The starting design is an 83-residue helical minibinder that lays its first and third helices against a nucleotidyltransferase substrate binding protein (HI0074 family) from Selenomonas ruminantium.

Target sequence: MLMTILQIAMKYADYHRALERLQSALYKDPDVDGIYIDASMHRFELSFYLAWNLMKVVLEYEGIEVDSPRSSICEAGKQGMIADTKMWFEMQKKRNLSSHTYNQASALDVYQLIREKYAPLLLALDKEVQRRLEVDQSN

Starting design: DDSRRRSRRILRRLFFFIFDLSEAVTDGVLSVAEARREASRVLDRLEREATEGGDPELEPALEQARQYFDNFLDDYEFERRFD

In silico complex, binder last:
Amino acid sequence: MLMTILQIAMKYADYHRALERLQSALYKDPDVDGIYIDASMHRFELSFYLAWNLMKVVLEYEGIEVDSPRSSICEAGKQGMIADTKMWFEMQKKRNLSSHTYNQASALDVYQLIREKYAPLLLALDKEVQRRLEVDQSN
Amino acid sequence: DDSRRRSRRILRRLFFFIFDLSEAVTDGVLSVAEARREASRVLDRLEREATEGGDPELEPALEQARQYFDNFLDDYEFERRFD
Repeated sequence: MLMTILQIAMKYADYHRALERLQSALYKDPDVDGIYIDASMHRFELSFYLAWNLMKVVLEYEGIEVDSPRSSICEAGKQGMIADTKMWFEMQKKRNLSSHTYNQASALDVYQLIREKYAPLLLALDKEVQRRLEVDQSN
Repeated sequence: DDSRRRSRRILRRLFFFIFDLSEAVTDGVLSVAEARREASRVLDRLEREATEGGDPELEPALEQARQYFDNFLDDYEFERRFD
């Protein structure tokens, strides 16, 4: 039990830092330099990877084993850790596409989806895990 | 009792140290070398306190935290070389 809460804290610290870097890139002006679009795409990929691994360690603390992004998202939704599991599955799909090929117009579309739809979901997970860690530490 | 209270205090210190060290490195307050020394100093102190309290359950937690900080700092230093 003590070992598992520290594992959550460590994964959360990595996730929180990755999310801060993503948000930093998302709030730059994309019209000035395409490099922030590229940075946002790569940071999104990392943030999504860390998100489902964070879900995994929180679920394991609750006695639930998961082995994949899909199972992690599904169980996290059942446990109230996240909302809108359909949007999370859409995010998974877009993350896979962004890692291989895209043209400039497609990259801008994905960038806007990340900024407007996906980043709020990633932030909501960050806040919910933070809340759970704070409750555990107040005991 | 006193053993459980000591273990909770050690874990609370470790919990907050995870975030404080990460922030200090990423904000540039500490260099990687300084952060390694600070992590070793804090973990060595907590390990002595755990041994003094007779809490063998804490030894794996402290070793896992040590491995975490080493990996974090190695990754951070490596990223800066390629960014």

The binder's first helix sets leucines, an isoleucine and two phenylalanines against a mostly nonpolar target surface running from Leu2 to Ala13, and also reaches the target's Leu133 and Gln137. The third helix covers the target's Met3, Met10, Asp14 and Arg17. All structures and outcomes here come from computer prediction, not measurement. Each design makes one replacement in the template, meaning the best design so far.

The binder's Arg12 hydrogen-bonds to the backbone of the target's Gln137. What would you expect R12V to do to binding? Probably nothing, by the prediction, so the template stays. Valine rests against Gln137 and the pose shifts. The binder gains contacts with target Leu2 but gives up some with Leu6 and Leu133, perhaps an even trade.

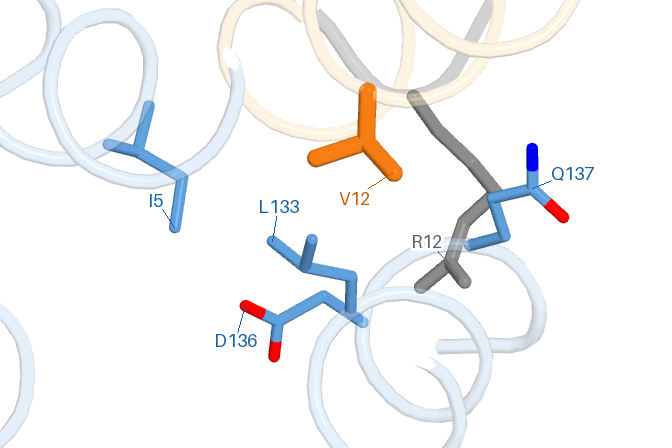
R12V near target Ile5, Leu133 and Gln137, with the old binder laid onto the new pose, the old side chain gray, the new one orange and the target blue. Only one of the repeated predictions is pictured each time, with dashes for its possible hydrogen bonds; the text counts only contacts that most of the models share.

Binder Leu14 packs against target Leu6. Does L14Y favour binding or disfavour it? The model favours it, and this becomes the template. Tyrosine makes no lasting contact with the target, so the benefit may come from the accompanying shift in pose. Binder Ser7, Arg8 and Arg12 now meet target Leu2, Ile5 and Glu134, respectively, while Arg12 loses its hydrogen bond and binder Phe15 leaves target Leu133 and Gln137.

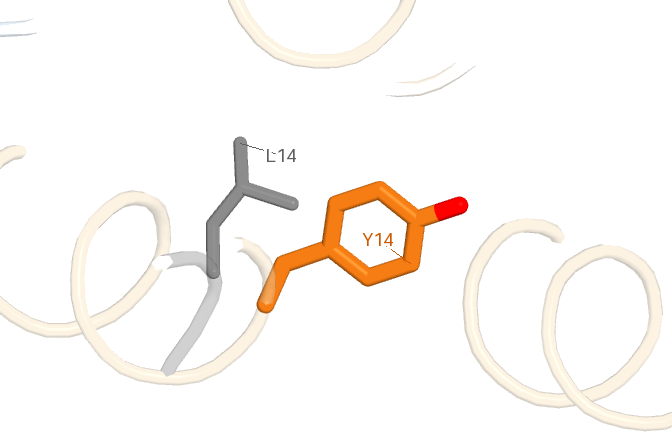
L14Y, with the old binder laid onto the new pose and no target residue near enough to draw.

Binder Arg12 now lies against target Glu134. Were this template to carry R12V, how would it fare? Far better, the prediction says, and the template now keeps both L14Y and R12V. Valine packs against target Gln137, and binder Arg4, Arg9 and Phe16 pick up target Met1, Gln137 and Tyr12, respectively. With no arginine hydrogen bond left to sacrifice, a compact side chain may let the helix settle closer. The same replacement can evidently matter in one pose and not in another.

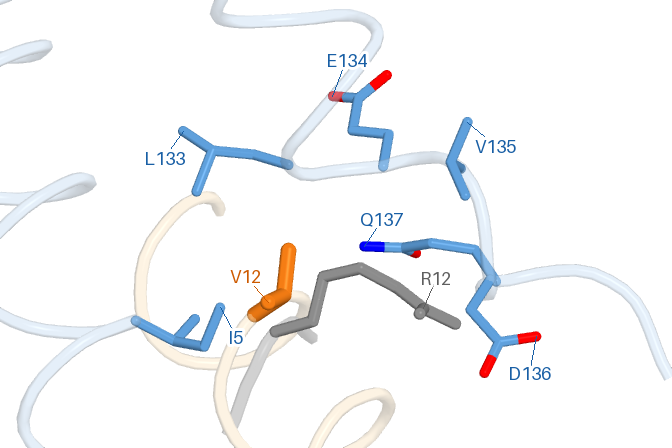
R12V beside target Ile5 and the stretch from Leu133 to Gln137.

Binder Arg13 only grazes target Gln137. Does the R13Q design hold on more tightly? Seemingly not; its predicted grip stays similar, and the template stands. Glutamine has no persistent target contact, and binder Arg4 lets go of target Met1, suggesting that neither interaction contributes much.

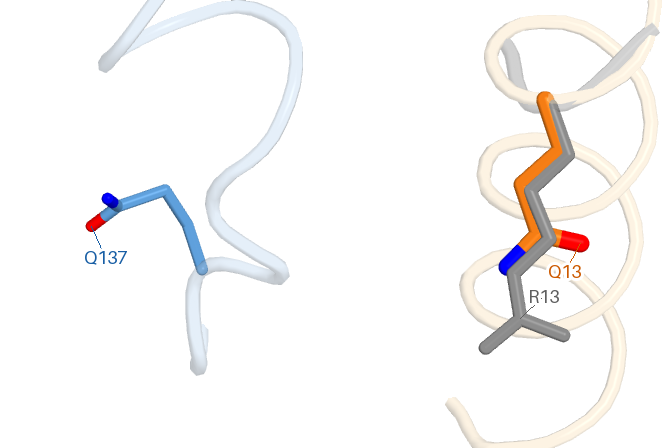
R13Q near target Gln137.

Binder Leu11 packs against target Leu2 and Leu6. Does L11I make the binder less sticky? Yes, far less in the model, so it is dropped. Isoleucine only brushes the two leucines, and binder Tyr68 loses target Ala13. Although the same size as leucine, isoleucine branches right beside the backbone, which probably puts its bulk in the wrong place.

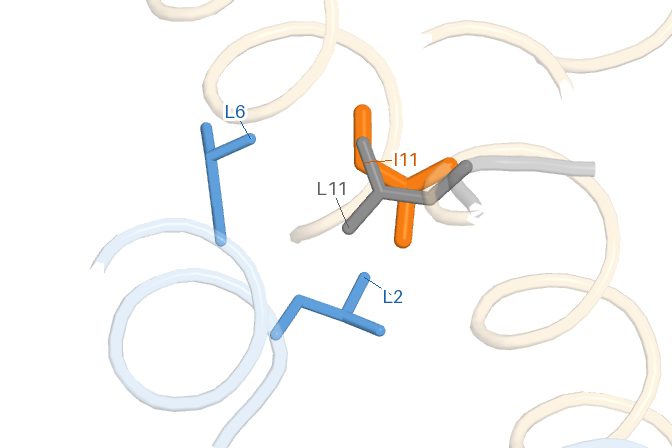
L11I facing target Leu2 and Leu6.

Binder Tyr68 covers target Met10 and Ala13 and hydrogen-bonds to Asp14 and Arg17. What should Y68H do to binding? Probably nothing: the prediction is about level, and tyrosine stays. Of those four partners, histidine keeps only Met10. The hydrogen bonds may be worth little because water can satisfy the same polar groups.

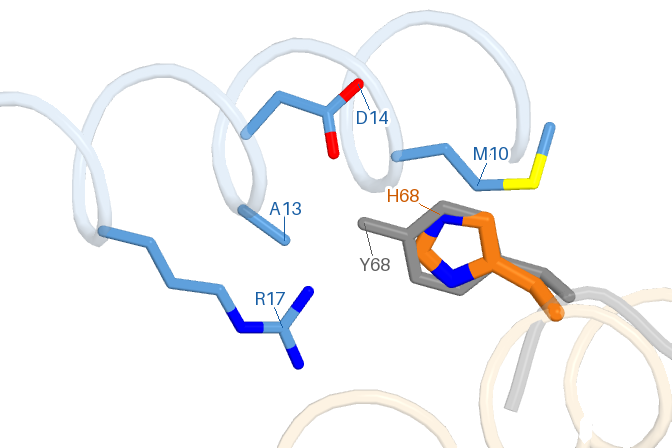
Y68H with target Met10, Ala13, Asp14 and Arg17.

Y68F removes just the hydroxyl from that tyrosine, the group able to bond with target Asp14 and Arg17. Does it help or hinder? Neither, the model suggests, and the template is unchanged. Phenylalanine still covers target Met10 and Ala13 but makes neither hydrogen bond. A ring against Met10, common to all three residues, appears to be enough.

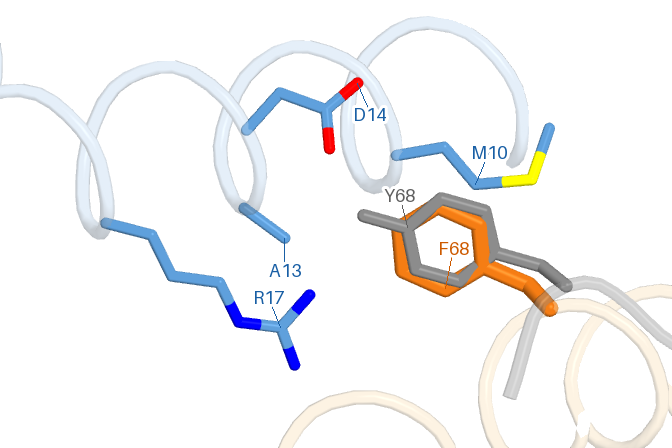
Y68F with target Met10, Ala13, Asp14 and Arg17.

Binder Phe16 sits against target Tyr12 and Leu133. How would F16L compare with the template? It is predicted to do worse and is set aside. Leucine touches target Gln137 instead, and although binder Phe19 picks up Tyr12, that apparently does not compensate. A broad ring probably bridges Tyr12 and Leu133 better than a smaller, branched chain.

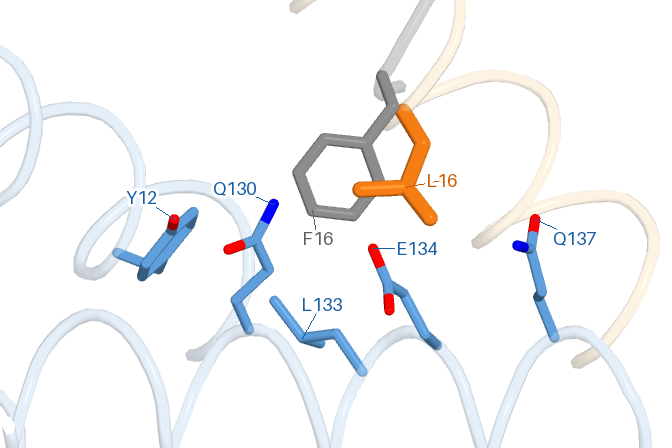
F16L among target Tyr12, Gln130, Leu133, Glu134 and Gln137.

On the binder's third helix, Leu58 touches target Leu2. Does L58F give a tighter hold? Seemingly not; the modelled grip loosens, and leucine stays. Phenylalanine still meets Leu2, and binder Arg8 and Asp55 join it there, so the contacts do not readily explain the decline.

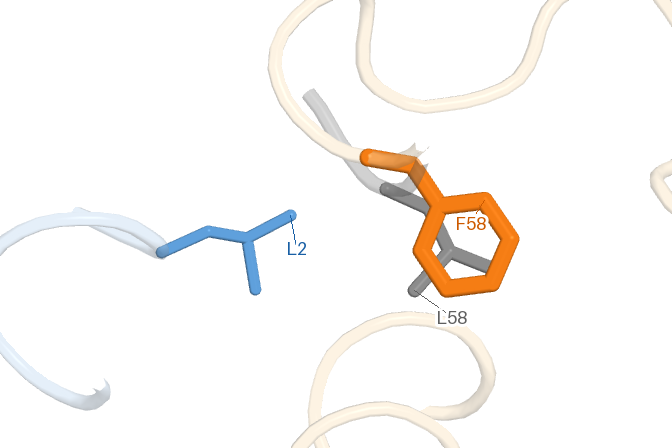
L58F next to target Leu2.

L11V puts a shorter side chain where binder Leu11 meets target Leu2 and Leu6. Is the binder less sticky for it? Yes, much less by the prediction, and the design is discarded. Valine touches both leucines, but binder Leu58 loses target Leu2. Valine shares isoleucine's early branch, which suggests that this nonpolar cluster depends on leucine's shape and reach.

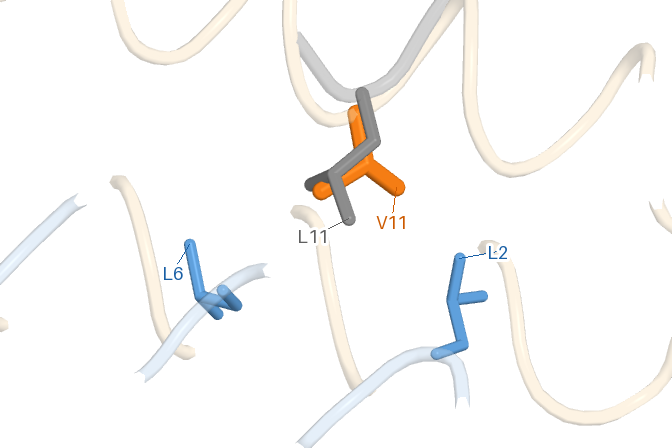
L11V facing target Leu2 and Leu6.

Binder Ser7 also lies against target Leu2. What would you expect from S7D? Probably no change in predicted binding, so serine remains. Aspartate scarcely reaches Leu2, while binder Asp55 gains that contact and binder Glu57 hydrogen-bonds to the backbone of target Met3. The position is probably exposed enough to tolerate a charge.

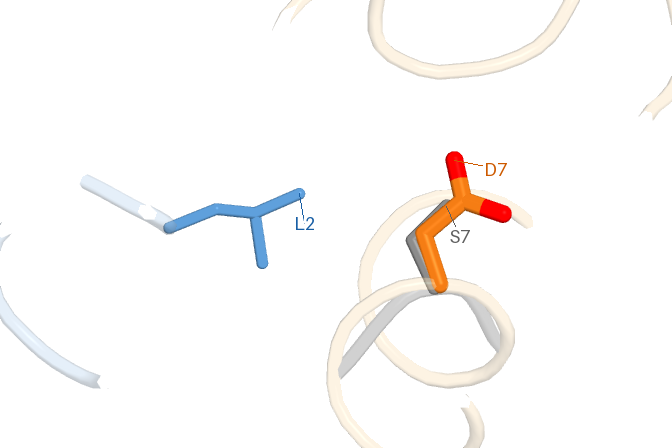
S7D beside target Leu2.

Binder Phe15 contacts target Leu6, Ala9, Met10 and Ala13. Does F15W favour binding or disfavour it? The model strongly disfavours it, and it is not kept. Tryptophan trades target Met10 for Tyr12, and binder Tyr68 loses target Ala13. The two small alanines likely form a shallow hollow that fits a single ring better than a double one.

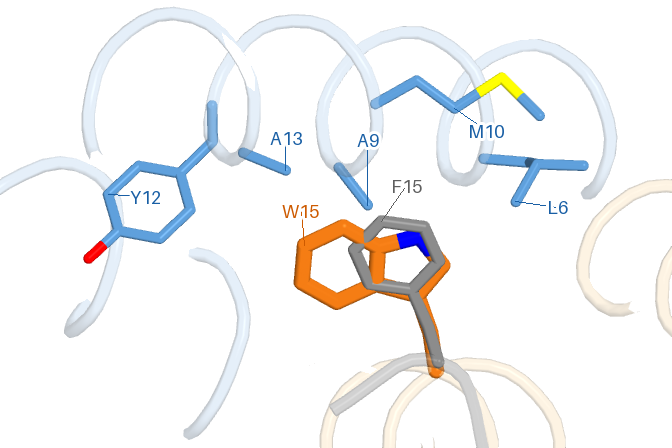
F15W against target Leu6, Ala9, Met10, Tyr12 and Ala13.

Binder Val12 rests on target Gln137. How would a design carrying V12I fare? Likely on par with the template, which keeps valine. Isoleucine contacts target Ile5 and Leu133 instead. There seems to be room for one more carbon, though these nonpolar partners bring no predicted gain.

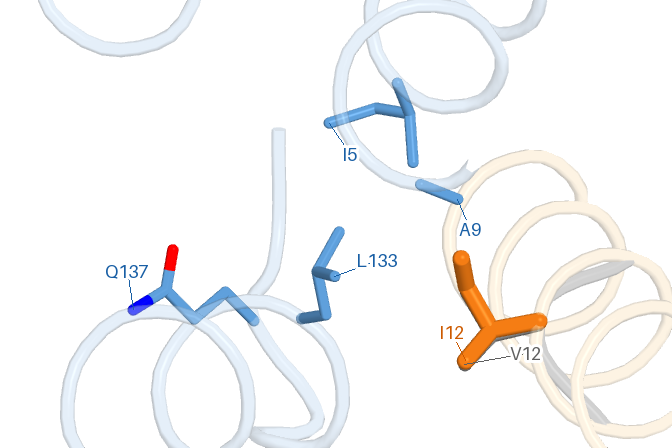
V12I near target Ile5, Ala9, Leu133 and Gln137.

V12F puts an aromatic ring where that valine meets target Gln137. Does it hold on more tightly? Seemingly not; the computed grip loosens sharply, and valine stays. Phenylalanine reaches target Ile5, Leu133 and Gln137, but binder Phe16 loses Leu133 and binder Arg9 loses Gln137. The ring seems to win its contacts by crowding out its neighbours.

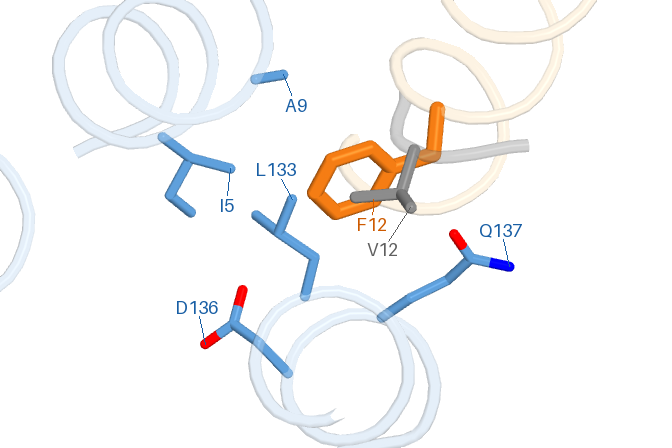
V12F among target Ile5, Ala9, Leu133, Asp136 and Gln137.

Binder Ser22 hydrogen-bonds to target Arg17. Does S22F make the binder less sticky? Yes, far less in the prediction, so it is left behind. Phenylalanine packs against Arg17, but the serine's bond is gone, and binder Phe19 and Tyr68 lose their packing and hydrogen bond with that arginine, respectively. Since Tyr68's bond looked dispensable, the likelier causes are the ring's bulk or the missing serine bond.

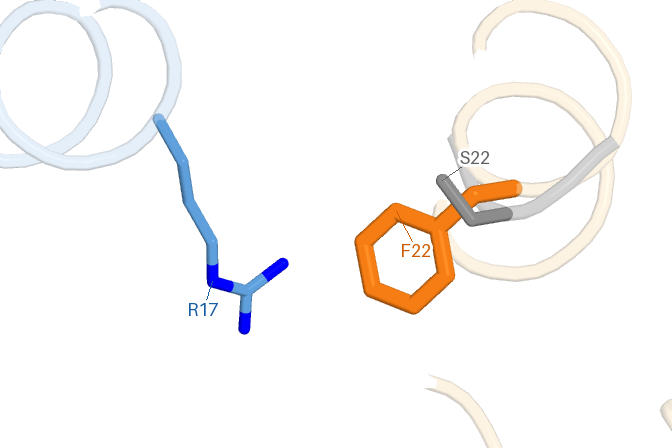
S22F beside target Arg17.

F15L places leucine where binder Phe15 spans target Leu6, Ala9, Met10 and Ala13. What should that do to binding? It is predicted to weaken it greatly, and the template stands. Leucine reaches only Leu6 and Ala9, while binder Leu11 loses target Leu6 and binder Phe19 loses target Arg17. An underfilled hollow may unsettle packing on both sides.

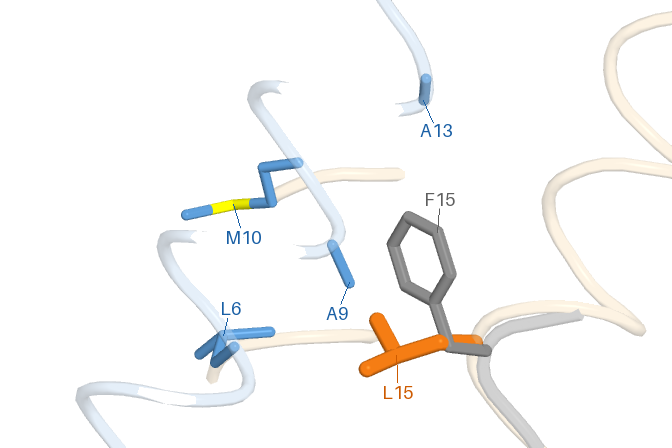
F15L against target Leu6, Ala9, Met10 and Ala13.

F16K brings a positive charge to the spot where binder Phe16 meets target Tyr12 and Leu133. Does it help or hinder? It hinders badly in the model and is not carried forward. Lysine finds no stable partner, even with target Glu134 nearby. It fares worse than leucine did, consistent with a patch that prefers nonpolar cover, ideally a ring.

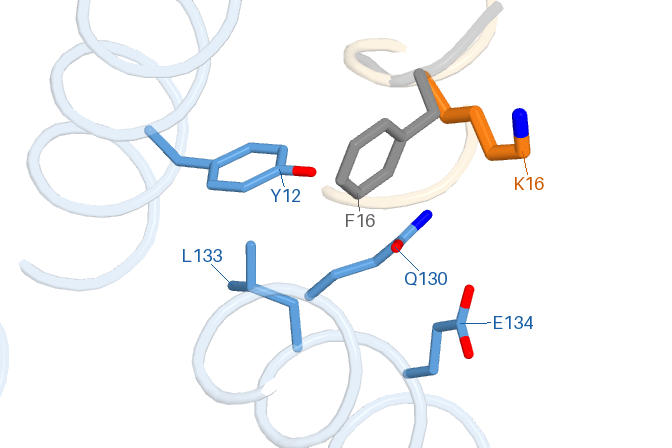
F16K near target Tyr12, Gln130, Leu133 and Glu134.

Binder Arg5 has no regular contact with the target. How would R5L fare against the template? Likely about the same, so arginine stays. Leucine skims target Asp136 and Ser138. Binder Arg8 gains hydrogen bonds to the backbone of target Leu133 and Val135, while binder Arg4 and Arg9 lose their contacts. These exchanges at the edge appear to count for little.

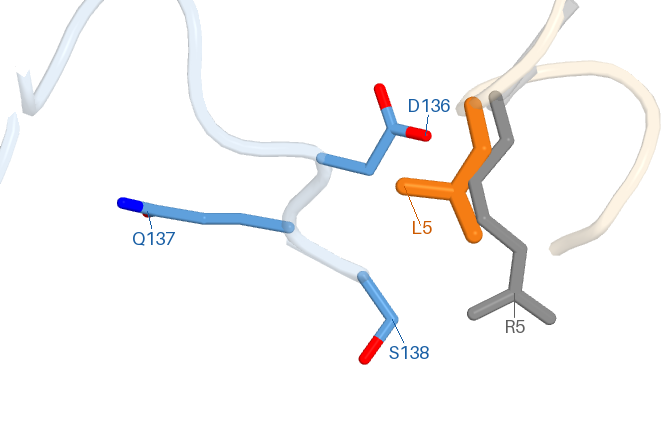
R5L near target Asp136, Gln137 and Ser138.

F15M swaps the binder's ring over target Leu6, Ala9, Met10 and Ala13 for a flexible chain. Does this design grip more tightly? Seemingly not; its predicted hold is far looser, and phenylalanine stays. Methionine keeps three partners but misses Ala13, and binder Phe19 loses target Arg17. Of the residues tried here, only phenylalanine covers all four, which may be why it does best.

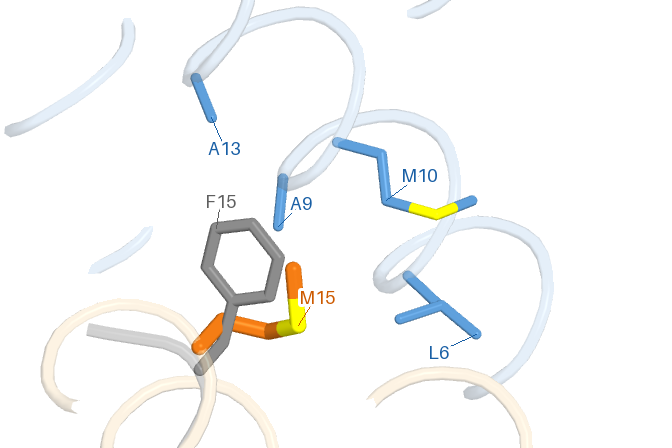
F15M against target Leu6, Ala9, Met10 and Ala13.

The best design overall carries L14Y and R12V. It is predicted to bind far better than the starting design, with a confidently modelled interface.

Final design: DDSRRRSRRILVRYFFFIFDLSEAVTDGVLSVAEARREASRVLDRLEREATEGGDPELEPALEQARQYFDNFLDDYEFERRFD

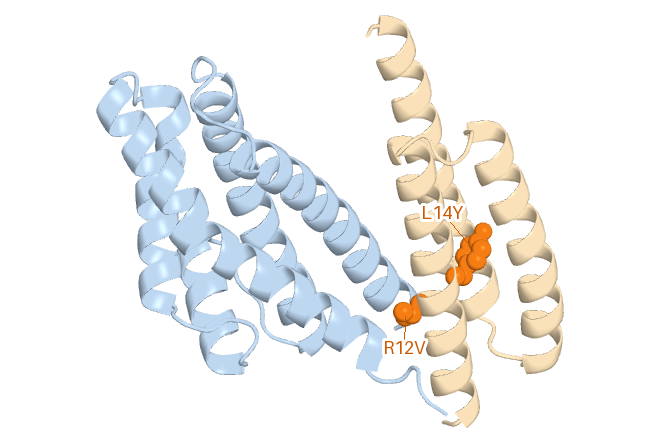
The final complex, with the target pale blue, the binder pale orange and the side chains that differ from the start shown as orange spheres.

Against this target, the predictions favour closely fitted nonpolar side chains along the binder's first helix: leucine at 11 against target Leu2 and Leu6, phenylalanine at 15 across Leu6, Ala9, Met10 and Ala13, and phenylalanine at 16 between Tyr12 and Leu133. With tyrosine at binder position 14, which seems to act through the pose, position 12 does best with valine or isoleucine. Serine is preferred to phenylalanine at 22, beside target Arg17, and leucine to phenylalanine at 58. Position 68 accepts any of the three rings tried against target Met10, and positions 5, 7 and 13 tolerate the replacements tested.

The predictions argue against early-branching side chains at binder position 11, a bulky ring at 12 or 22, a larger or non-aromatic residue at 15, and leucine or especially lysine at 16. They favour a matching shape over extra bulk or additional hydrogen bonds at the rim.